Scientist: The target is superoxide dismutase [Cu-Zn]: MKEQHTIMEHTSMMETETIEAKAQLRNNKGIEIGNVMFTQKDNGVEINVEVNNMPQGVYAFHIHENGLCDTPDYKSCGGHFNPFGKKHGFLNQEGPHAGDLPNIEVNSNGKGYMRVMTSRMTLRKGEMNSLFKEGGTAVILHQGPDDYISDPAGHGGARIACGIIEEMN

The starting nanobody, numbered sequentially, is: QVQLVESGGGLVQAGGSLRLSCAASGSTKSISVGGWYRQAPGKQRDFLAVILNNGYINYADSVKGRFTISRDNAKNTAYLQMNSLKVEDTAVYYCAALEFGPGFKKYWGQGTQVTVSS

Every structure and outcome here reflects a computed view of the interface rather than a laboratory measurement.

What does Ala96Phe+Leu98Ile+Gly101Leu+Phe104Met do in the binder's CDR3?

Colleague: Predicted binding is reduced, so the starting design remains the parent. There, binder Leu98 rests against target Phe90, Leu91 and Tyr148, and binder Phe104 also meets Phe90, while Ala96 and Gly101 only graze the target. Enlarging those two might crowd the interface, but the new design has no reliable pose to show it.

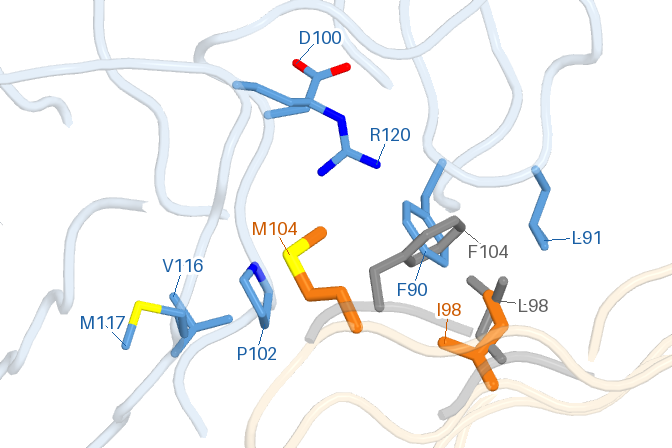
Phe104Met+Leu98Ile, with old side chains gray, new ones orange, and target residues including Phe90 and Leu91 blue. Only one of the repeated predictions is pictured each time, with dashes for its possible hydrogen bonds; only those that persist from model to model count as bonds in the text.

Scientist: What about Asn54Arg in CDR2?

Colleague: It improves predicted binding and is carried forward. Asparagine lies against target Val58, whereas arginine just reaches target Glu105. Charge attraction may help, though the pose also shifts, and binder Tyr37 trades its hydrogen bond to the target's Leu91 backbone for contact with Ile149.

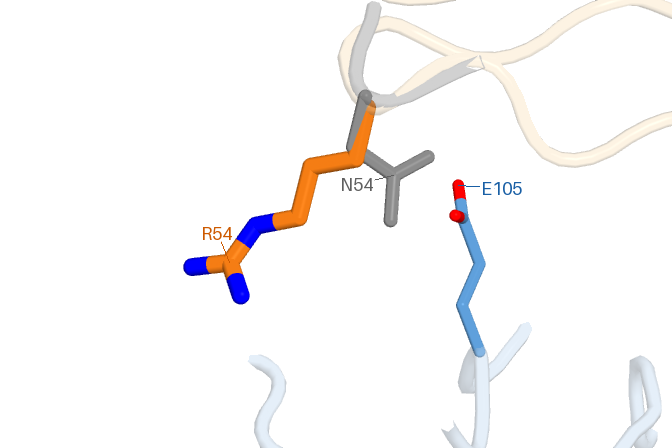
Asn54Arg near target Glu105, with the old binder overlaid on the new pose.

Scientist: And Asn58Thr+Phe104Ile, in CDR2 and CDR3?

Colleague: Predicted binding is greatly improved, making this the parent. Binder residue 58 leaves target Pro145 and hydrogen-bonds to Asp147. Binder residue 104 keeps target Phe90 and exchanges Pro96 for Pro102 and Val116, a nonpolar patch suited to isoleucine. The pose shifts, restoring binder Tyr37's hydrogen bond. Either substitution, or both, could be responsible.

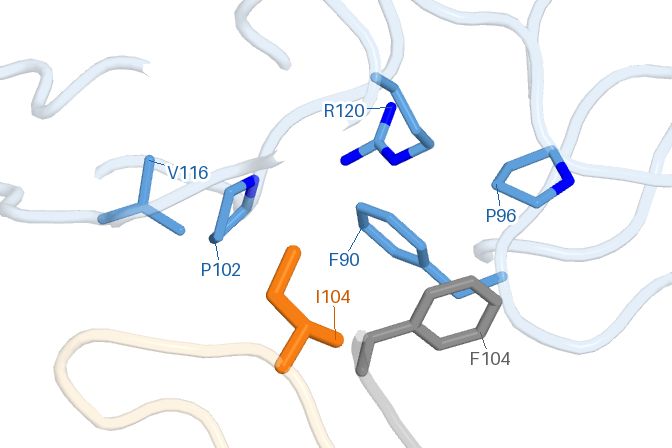
Phe104Ile among target Phe90, Pro96, Pro102 and Val116.

Scientist: How does Leu52Lys in CDR2 fare?

Colleague: It sharply reduces predicted binding and is dropped. Leucine sits against target Pro145, Asp147 and Tyr148, but lysine meets Val58 instead. In the altered pose, binder Tyr37 and Val50 lose their hold on target Leu91. A flexible, charged side chain probably replaces leucine's compact packing poorly.

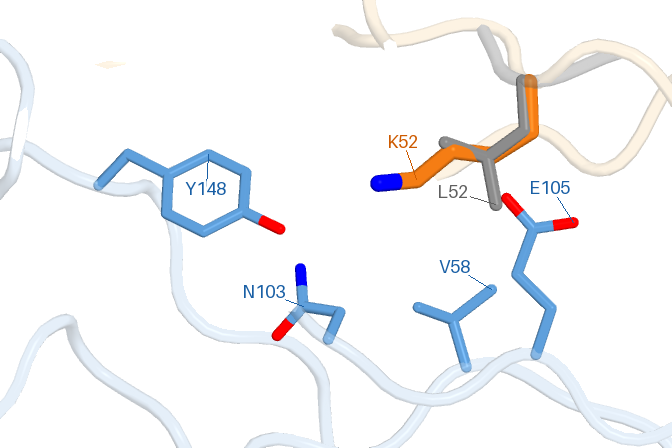
Leu52Lys near target Val58 and Tyr148, with the old binder overlaid on the new pose.

Scientist: What happens with Lys29Ser+Pro102Gly, in CDR1 and CDR3?

Colleague: Predicted binding is essentially unchanged, so the parent stays. Binder residue 29 has no lasting target contact in either form. Glycine preserves proline's backbone hydrogen bond with target Met117, although binder Ile104 slips away from the target's own Pro102.

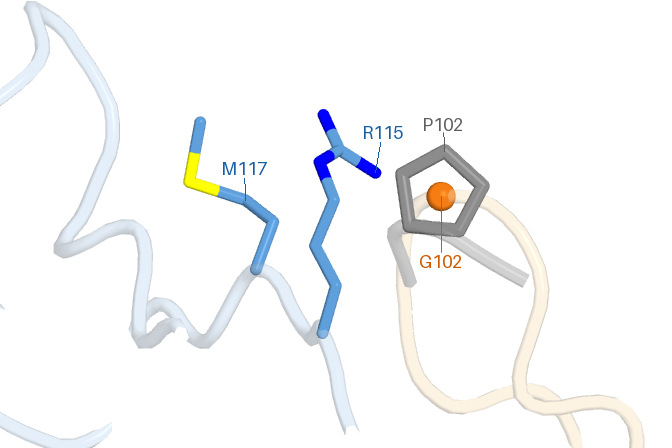
Pro102Gly beside target Arg115 and Met117.

Scientist: And Leu52Tyr+Leu98Asp, in CDR2 and CDR3?

Colleague: Predicted binding is greatly reduced, and both leucines stay. In the parent, each touches target Tyr148. The new design cannot be placed confidently, but aspartate would plausibly bury a charge beside target Phe90 and Leu91, and tyrosine may be too bulky.

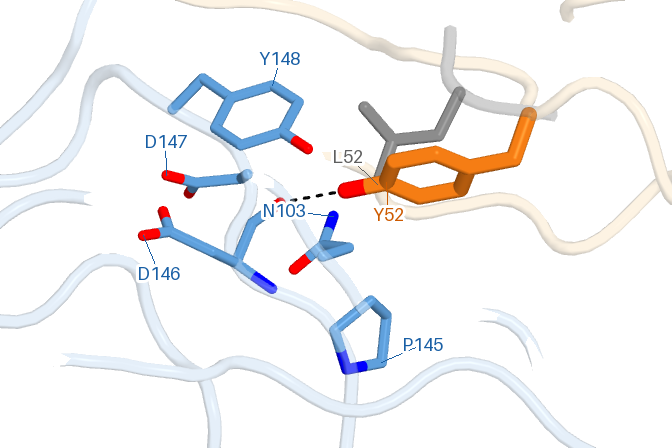
Leu52Tyr with target Pro145, Asp147 and Tyr148.

Scientist: What does the binder's Pro102Gly do alone?

Colleague: It leaves predicted binding about the same and is not adopted. The hydrogen bond with target Met117 persists, presumably because it joins two backbones and does not need the proline ring.

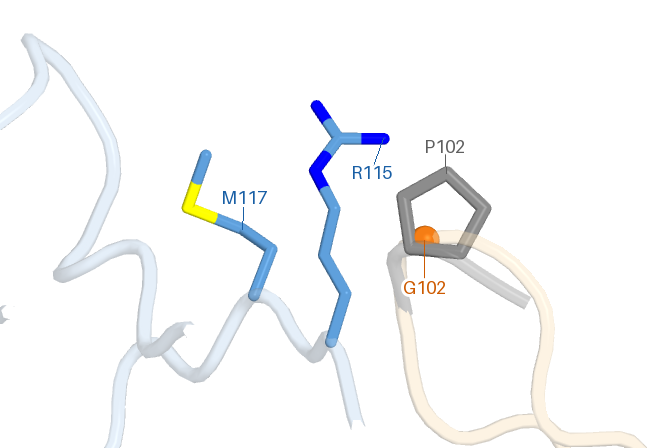
Pro102Gly next to target Arg115 and Met117.

Scientist: What about Arg54Tyr+Thr58Tyr in CDR2?

Colleague: The pair reduces predicted binding, so the parent stands. Binder Tyr54 lies against target Val58 and Glu105 but lacks arginine's hydrogen bond to the Val106 backbone. Binder Tyr58 spreads over target Asp147, Ile149 and His155 without threonine's hydrogen bond to Asp147. The added packing apparently fails to repay the lost polar contacts.

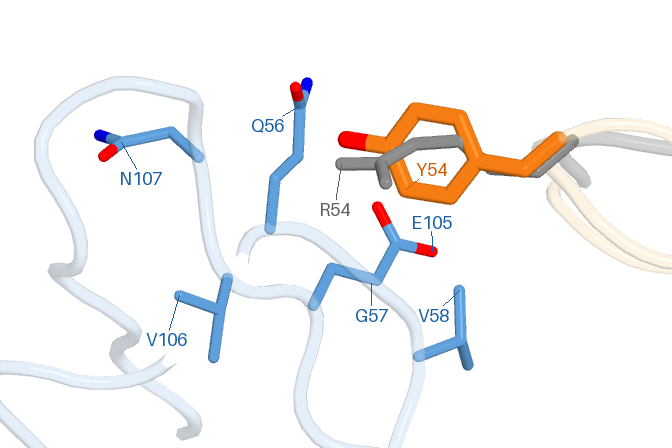
Arg54Tyr with target Val58, Glu105 and Val106.

Scientist: And Ile104Leu in CDR3?

Colleague: Predicted binding is strongly reduced, and isoleucine stays. It reaches target Phe90, Pro102 and Val116, while leucine retains only Phe90. These side chains are isomers, so the position of the branch probably decides the fit. The original phenylalanine also misses target Pro102 and Val116.

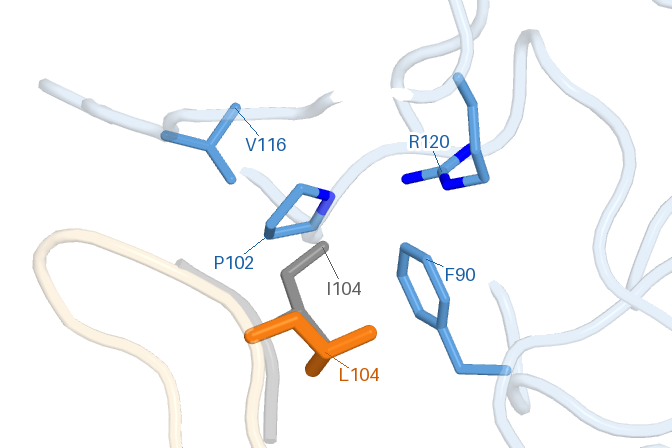
Ile104Leu among target Phe90, Pro102 and Val116.

Scientist: How does Val33Ala in CDR1 fare?

Colleague: With predicted binding improved, it becomes the parent. Both side chains touch target Tyr148, so that contact does not explain the gain. Alanine may let neighbors settle differently: binder Arg54 trades its bond to target Val106 for contact with Glu105, while binder Arg45 and Lys106 pick up packing against target Gln93 and Leu91, respectively. Binder Ile104 loses target Pro102.

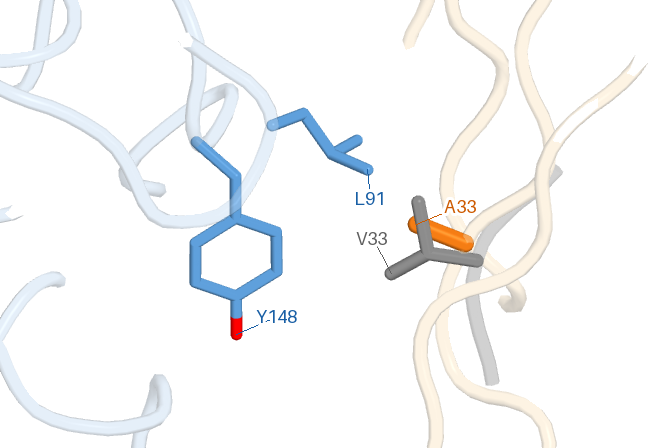
Val33Ala beside target Leu91 and Tyr148.

Scientist: What comes of Leu52Ile+Leu98Phe+Phe100Tyr+Pro102Phe, across CDR2 and CDR3?

Colleague: Predicted binding is greatly reduced, and none is kept. Binder residues 52 and 98 retain their partners, but Tyr100 loses the contacts phenylalanine makes with target Phe90 and Tyr148. Binder Phe102 loses the backbone bond with target Met117. Those losses may outweigh new hydrogen bonds from CDR2, though no single substitution can be blamed.

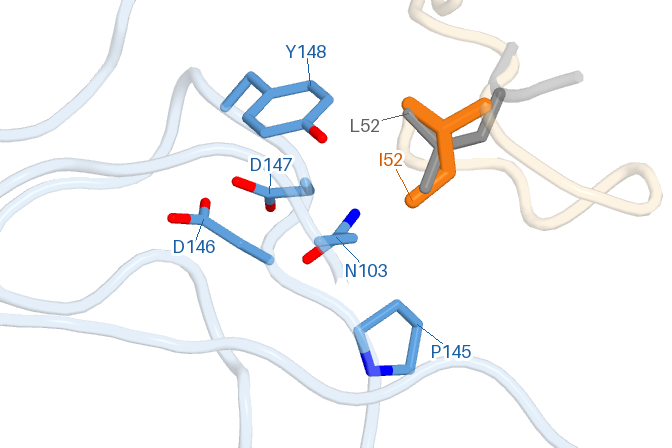
Leu52Ile with target Pro145, Asp147 and Tyr148.

Scientist: And Arg54Pro+Tyr56Ile+Pro102Ala+Lys106Gly, in the same loops?

Colleague: This design sharply reduces predicted binding and is set aside. Binder Ile56 keeps tyrosine's contacts with target Val58 and Pro145. However, the binder loses Arg54's salt bridge to target Glu105, and its residues 102 and 106 lose their hydrogen bonds to the target backbone at Met117 and Phe90. Proline might also distort CDR2.

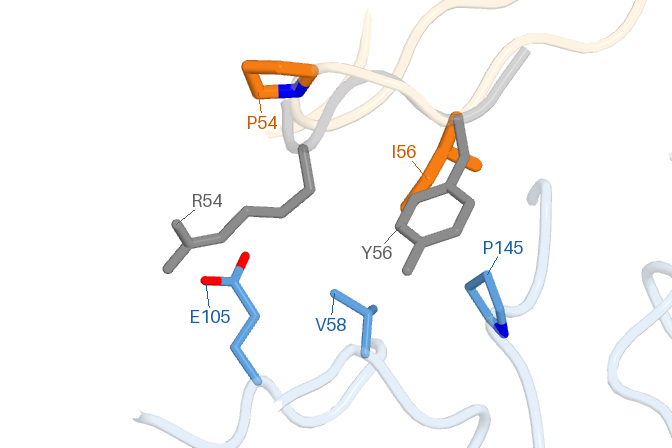
Tyr56Ile+Arg54Pro near target Val58, Glu105 and Pro145.

Scientist: What about Ser32Gly+Pro102Gly+Lys105Asn+Lys106Leu, in CDR1 and CDR3?

Colleague: Predicted binding is improved, and all four pass into the parent. The contacts do not explain why. Binder residues 32 and 105 have no stable target partners before or after, while Gly102 and Leu106 give up the hydrogen bonds to target Met117 and Phe90 and only brush the surface. Those bonds therefore seem dispensable here.

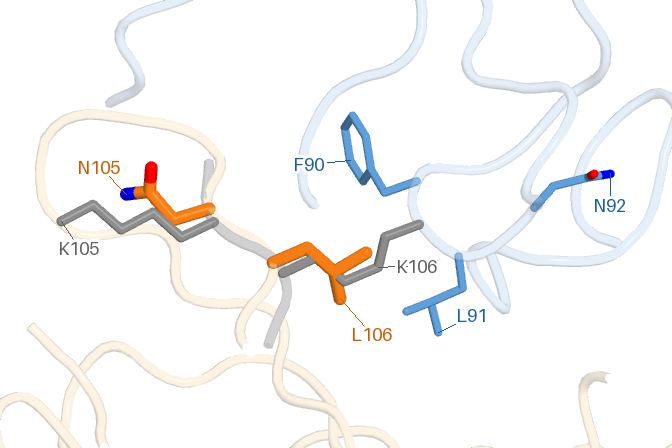
Lys106Leu+Lys105Asn near target Phe90, Leu91 and Asn92.

Scientist: What does Ala33Leu+Gly102Ala do in those loops?

Colleague: It reduces predicted binding, leaving the parent in place. Binder residue 102 still only skims target Met117, and Leu33 adds target Leu91 to its Tyr148 contact. Despite new contacts elsewhere, binder Leu52 and Arg54 lose their packing against target Pro145 and Glu105. Bulk at position 33 may displace CDR2, though the other substitution could contribute.

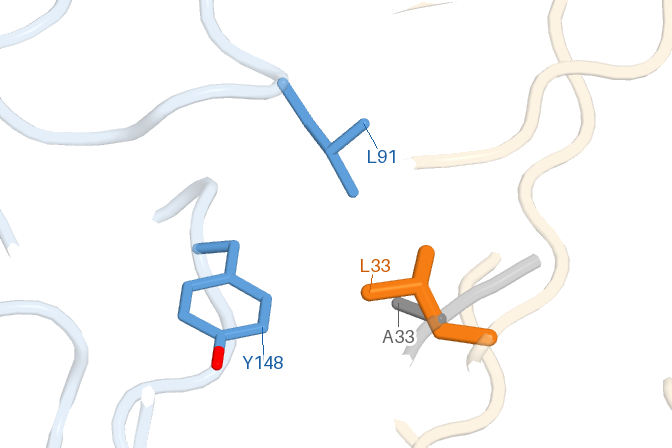
Ala33Leu beside target Leu91 and Tyr148.

Scientist: And Leu52Met+Leu98Pro+Phe100Val+Gly103Asn, across CDR2 and CDR3?

Colleague: Predicted binding is greatly reduced, so the parent is retained. Its Leu52, Leu98 and Phe100 all meet target Tyr148, while its Gly103 lightly touches target Val116 and Met117. The substitutions probably dismantle that hydrophobic cluster or bend CDR3, but no dependable pose emerges.

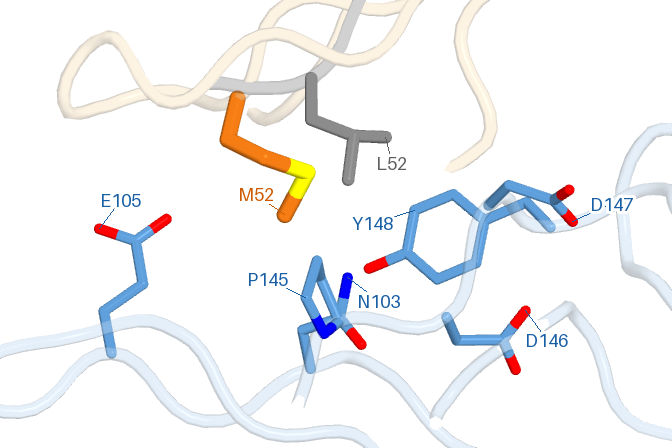
Leu52Met with target Pro145, Asp147 and Tyr148.

Scientist: Which design is best overall?

Colleague: The one carrying Ser32Gly+Val33Ala+Asn54Arg+Asn58Thr+Pro102Gly+Phe104Ile+Lys105Asn+Lys106Leu. Its interface is confidently modelled, and predicted binding is greatly improved over the start. Its sequence is: QVQLVESGGGLVQAGGSLRLSCAASGSTKSIGAGGWYRQAPGKQRDFLAVILNRGYITYADSVKGRFTISRDNAKNTAYLQMNSLKVEDTAVYYCAALEFGGGINLYWGQGTQVTVSS

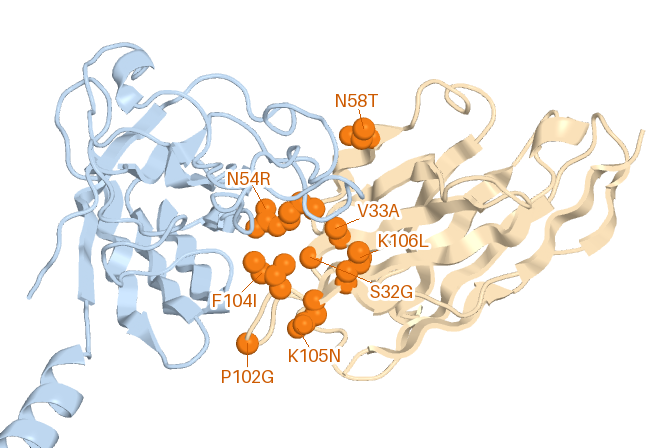
The final complex, with the target pale blue, the binder pale orange and substituted side chains as orange spheres.

Scientist: What does this target want from a binder?

Colleague: The predictions favor a hydrophobic center, with binder Leu52, Leu98 and Phe100 covering the patch formed by target Phe90, Leu91 and Tyr148. They prefer a small alanine at binder position 33 and isoleucine at 104, where it spans target Phe90 and Val116. In the framework, Tyr37 bonds to the target's Leu91 backbone and Phe47 meets target Ile149.

Around that center, they favor polar partners for the target's acidic residues: binder Asn53 and Arg54 for Glu105, and binder Thr58 for Asp147. Binder position 102 accepts proline or glycine.

The clearest things to avoid in the binder are lysine at 52 and leucine at 104. Replacing Leu98 or Phe100, putting leucine at 33, or exchanging Arg54 and Thr58 for tyrosines also accompanies reduced predicted binding, though that evidence comes only from combined substitutions.